# Fitting a β-sheet to a DUF460 protein

A surface that mixes greasy, polar and charged groups poses a chemical problem: a binder must cover the hydrocarbon without leaving polar atoms stripped of water and unpaired. Here that surface belonged to a DUF460 domain-containing protein from unclassified Candidatus Nanohaloarchaea, and the binder was a 90-residue miniprotein. Every structure and binding effect described here was computed rather than measured.

Target: MNEKPLIIGIDPGNTSAVAALNLNGETEFLISRKEFSHHEIIRIIVENGYPLVIAADREEIPSTVNKIASSLGAKKFTPENDLSRRRKDKLGKGDNSHEKDAYASALHAYKSLSKQIRKINSRAETDSEKLDVARKHLLKT

Starting binder: EKRKRIFFEFEDTLYLIRYKKDGDNLRLKVTITGKDHTIIFYLDNGKFKYEDVTGKISKEHIEFLIQVLKKNFPDDPLVDKFIEALLKFQ

The binder laid its strands against target helices and loops. Each mutant was made from the best design so far, the parent sequence, and compared with it.

## The loops and central strands

N25D/K35G changed a residue of the third strand and one in a loop, neither in steady contact with the target. The predicted interaction suffered. No reliable pose emerged, a result the old contacts did not explain.

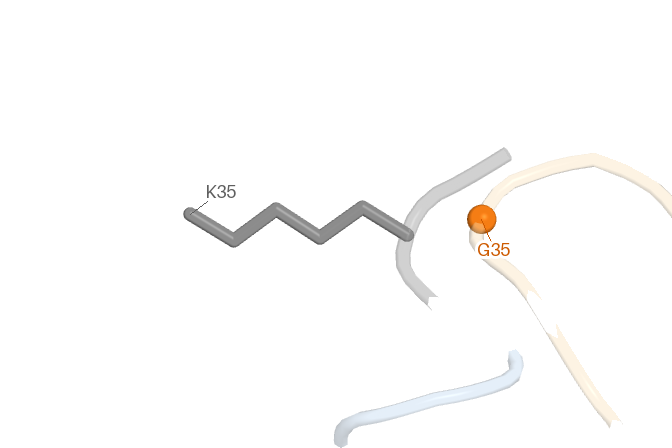
K35G, with no target residue near enough to draw; in close-ups, old side chains are gray, new ones orange and target residues blue. The close-ups each come from a single predicted structure, whose polar contacts are dashed; the text goes by what most predictions agree on, which may be fewer bonds.

T38I replaced a fourth-strand threonine that grazed target S71. Predicted affinity held steady. The isoleucine lay against target K67 while binder T33 left target H39, perhaps an even trade.

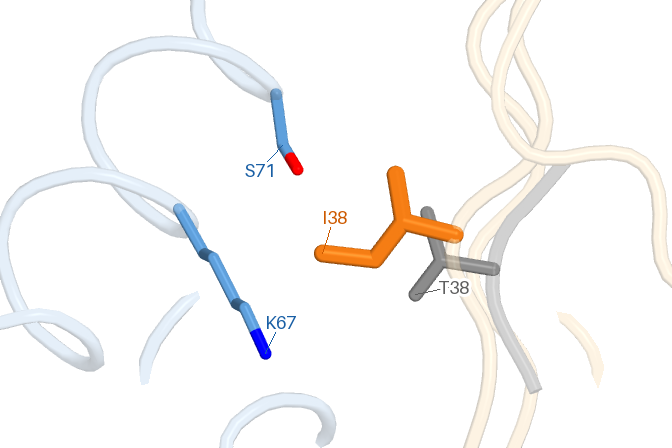
T38I with target K67 and S71.

L16N altered a second-strand leucine that rested on target L72. It made a far poorer predicted binder, with no dependable pose. A polar amide was probably a bad partner for that nonpolar side chain.

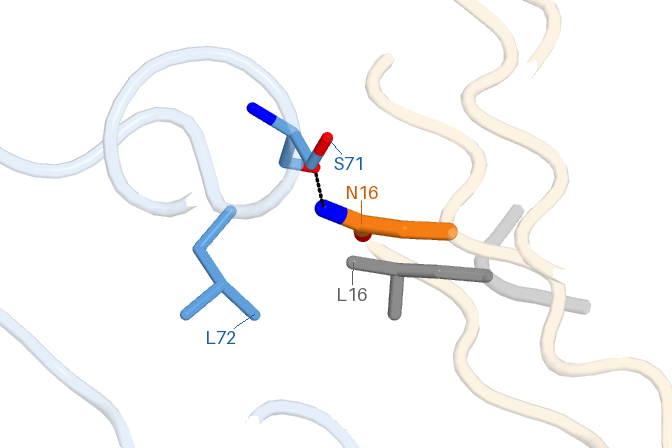
L16N with target S71 and L72.

L16Y/N25D changed the same leucine and the noncontacting N25. Computed binding was judged far better, and this became the parent sequence. Y16 reached target V46 as well as L72, while binder R5 gained a hydrogen bond to the target N2 backbone and a salt bridge to target E3. D25 made no steady contact, so broader nonpolar coverage by the ring was the likelier cause, though the edits were not separated.

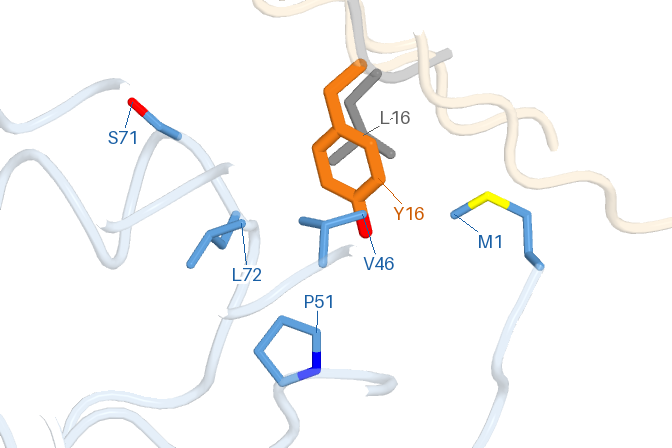
L16Y with target M1, V46, P51, S71 and L72.

## The first strand and its surroundings

R3Y/D52T replaced a first-strand arginine lying against the like-charged target R135, and a loop aspartate that brushed target S70. The modelled interaction suffered. Y3 still lay on R135, but binder K20 now approached that charge and binder I40 left target S70. These changes may have outweighed any relief from repulsion.

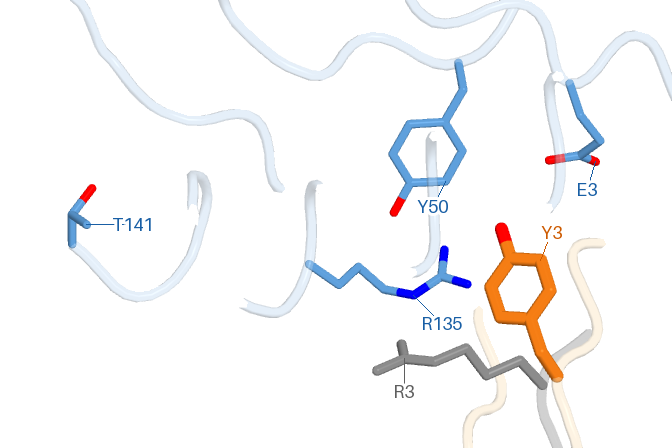
R3Y with target E3, Y50, R135 and T141.

P77K changed a proline in the binder's second helix, with no steady target contact. Predicted affinity declined. The lysine made no steady contact either, yet binder R18 and I40 lost their holds on target S71 and S70, respectively, suggesting an indirect effect through the fold.

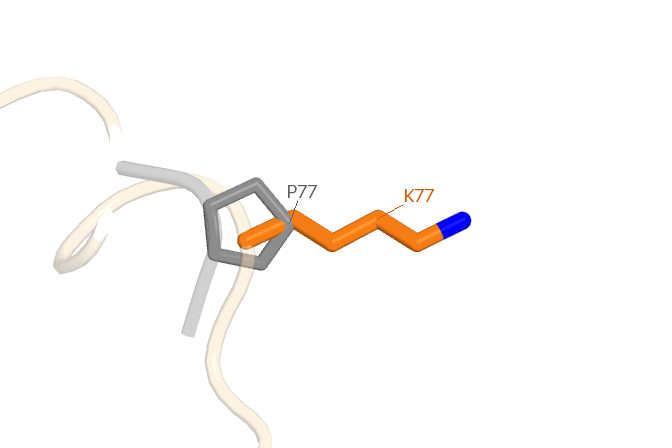
P77K, with no target residue near enough to draw.

E9L/D12P replaced the first-strand glutamate paired with target R43 and a loop aspartate skimming target H39. The result was a much poorer predicted binder, without a credible pose. Leucine could not supply the salt bridge, and proline may have strained the turn.

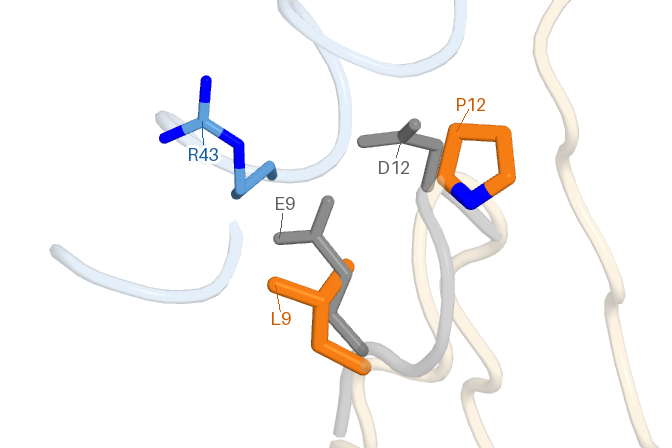
E9L/D12P laid onto the parent's pose, with target R43.

R5M/K35M replaced the first-strand arginine that lay on target M1 and Y50 and bonded to N2 and E3, plus a loop lysine just reaching target H39. Computed binding was judged far worse, and the pose was unresolved. Methionine offered a similar chain but no guanidinium for the polar bonds, a plausible cause, though K35M may have contributed.

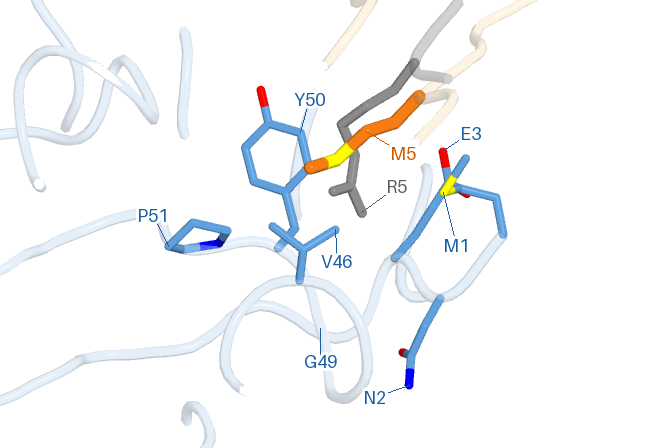
R5M with target M1, N2, E3, V46, G49, Y50 and P51.

R3F/R18K changed the arginine beside target R135 and a second-strand arginine hydrogen-bonded to the backbone of target S71 and L72. The predicted interaction suffered. F3 lay on target Y50 and R135, and K18 bonded to the target G73 backbone instead. Both mutants with a ring at position 3 had fallen behind, but each carried another edit.

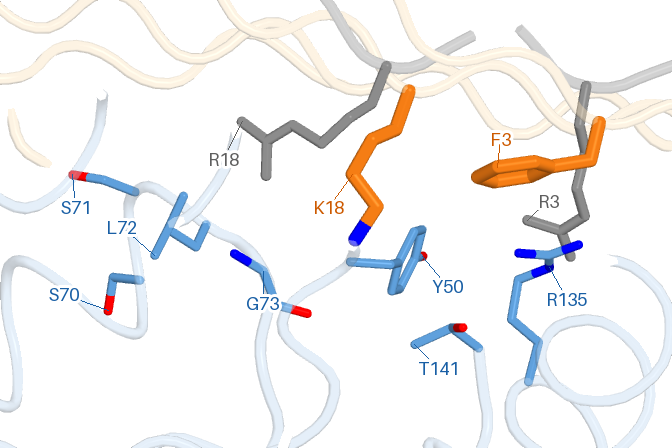
R3F/R18K with target Y50, S70, S71, L72, G73, R135 and T141.

R5L/F7I again replaced the arginine bonded to target N2 and E3, along with the first-strand phenylalanine covering target M1, R43 and V46. Predicted affinity declined steeply, and no pose could be trusted. The missing guanidinium was again a suspect, as was the smaller side chain at position 7.

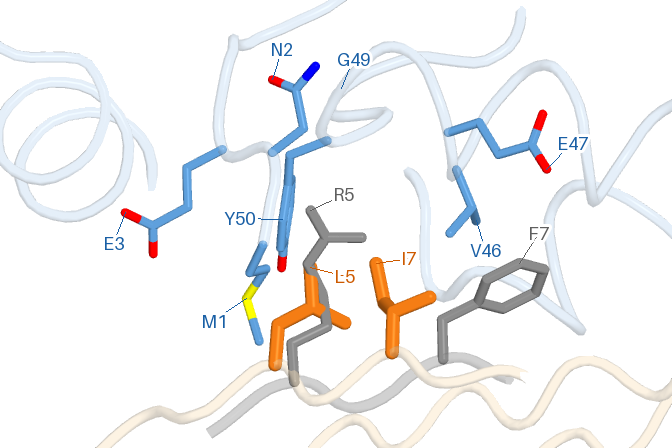
R5L/F7I with target M1, N2, E3, V46, E47, G49 and Y50.

E9A/Y16W changed the partner of target R43 and the tyrosine on target V46 and L72. The pair made a far poorer predicted binder, with no reliable placement. Either the missing carboxylate or an oversized indole could have been responsible.

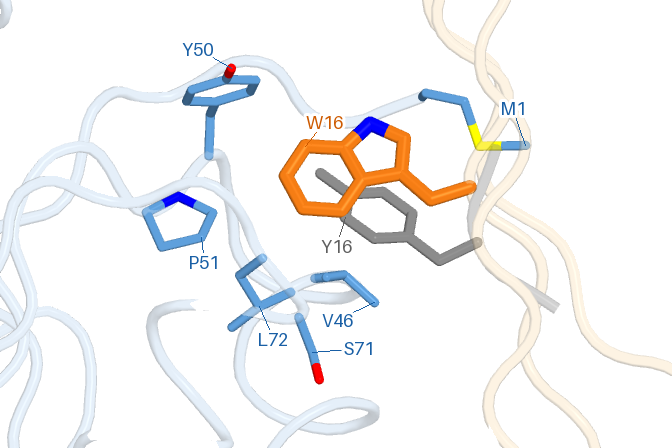
Y16W with target M1, V46, Y50, P51, S71 and L72.

## The strands facing target S70 to G73

I40E replaced a fourth-strand isoleucine resting on target S70. Computed binding was judged worse. The glutamate hardly reached S70, and binder T31 lost its hydrogen bond to the target S71 backbone. A carboxylate probably fitted poorly beside the carbonyls ending this helix.

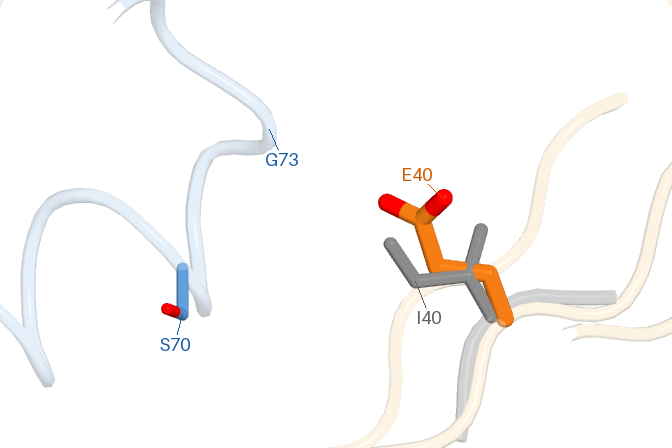
I40E with target S70 and G73, the old binder laid onto the new pose.

R18L removed the arginine bonded to the backbone of target S71 and L72. The modelled interaction was unaffected. Leucine only brushed target L72 and G73, but binder K29 bonded to the target S70 backbone, possibly compensating.

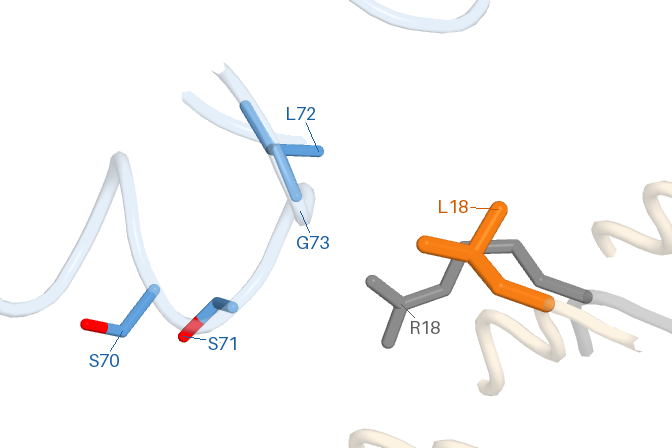
R18L with target S70, S71, L72 and G73.

K29L changed a third-strand lysine that had no steady contact in the parent sequence. Predicted affinity improved, and the edit was carried forward. Leucine only grazed target G73 and T141, but the pose shifted. Binder R3 stopped packing against target R135, forming a salt bridge with target D132 and a hydrogen bond to the target S128 backbone, while binder F7 reached target I42. The gain probably came from this reseating, although binder R18 lost its bond to target S71.

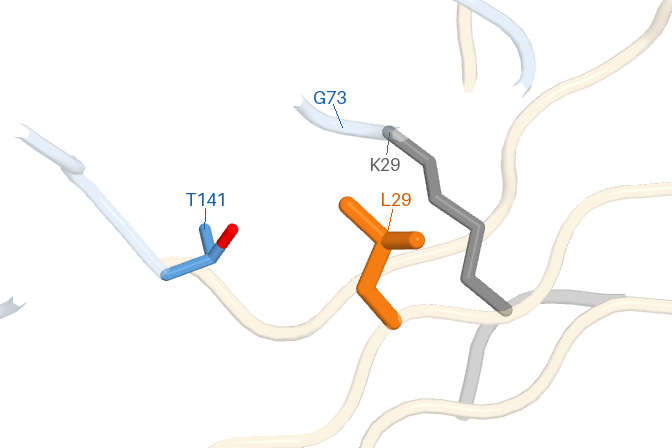
K29L with target G73 and T141.

## The amino terminus and the loops

E1M/F7L changed the binder's noncontacting first residue and the ring on target I42, R43 and V46. It gave an equivalent predicted binder. L7 kept R43 and V46 but lost I42, while the new methionine lay on target D132, perhaps offsetting the loss.

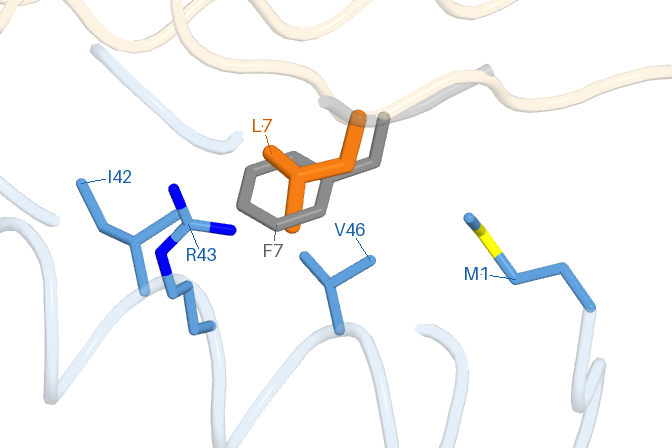
F7L with target M1, I42, R43 and V46.

G34R/D52H replaced a loop glycine skimming target H39 and the loop aspartate, now without steady contact. Computed binding was judged equivalent. Neither new side chain engaged further, consistent with that result, though binder E9 gained a hydrogen bond to target H39.

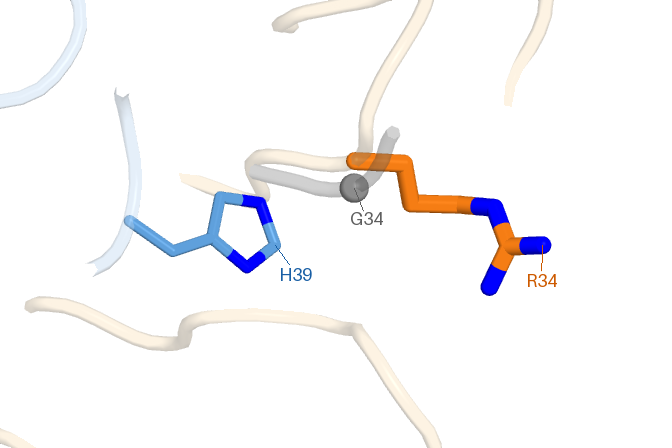
G34R with target H39.

G34L/D52N changed the same glycine near target H39 and the same free aspartate. The predicted interaction benefited, and both edits were kept. L34 only grazed H39, and N52 made no steady contact. Elsewhere, binder T38 gained a hydrogen bond to target S71, binder R3 drew away from the charge of target R135, and binder I40 left target S70. The benefit seemed indirect and could not be assigned to either edit.

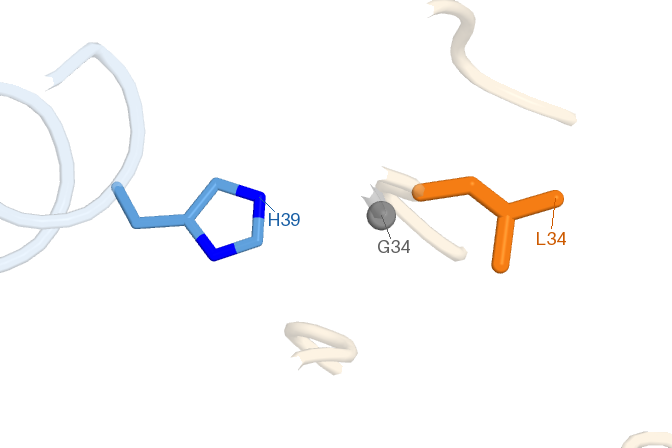
G34L with target H39.

## What the target wants

The best design overall carried L16Y/N25D/K29L/G34L/D52N. Its predicted binding was far better than that of the start, and its interface was modelled with confidence.

Final binder: EKRKRIFFEFEDTLYYIRYKKDGDDLRLLVTITLKDHTIIFYLDNGKFKYENVTGKISKEHIEFLIQVLKKNFPDDPLVDKFIEALLKFQ

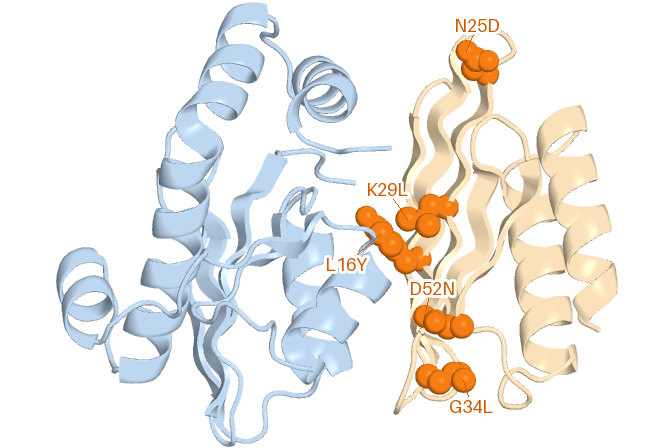
The final complex, target pale blue and binder pale orange, with side chains that differ from the start as orange spheres.

The predictions favored a nonpolar center, with binder F7, L14 and Y16 covering target I42, V46 and L72 between them. Tyrosine was the best residue seen at position 16, and leucine was tolerated at 7 alongside E1M.

Around that center they favored complementary charges: binder R5 for target E3 and the nearby backbone, binder E9 for target R43, and binder R3 and K20 for target D132. Binder threonines 31, 33 and 38 supplied hydrogen bonds to target S71. Leucine at 29 helped, apparently by adjusting the pose, while arginine at 18 had proved replaceable by leucine before that shift.

The predictions disfavored asparagine at 16, glutamate at 40 and lysine at 77. Every mutant lacking R5 or E9 also fared far worse in the models, always with a second edit, so those charges appeared best left in place.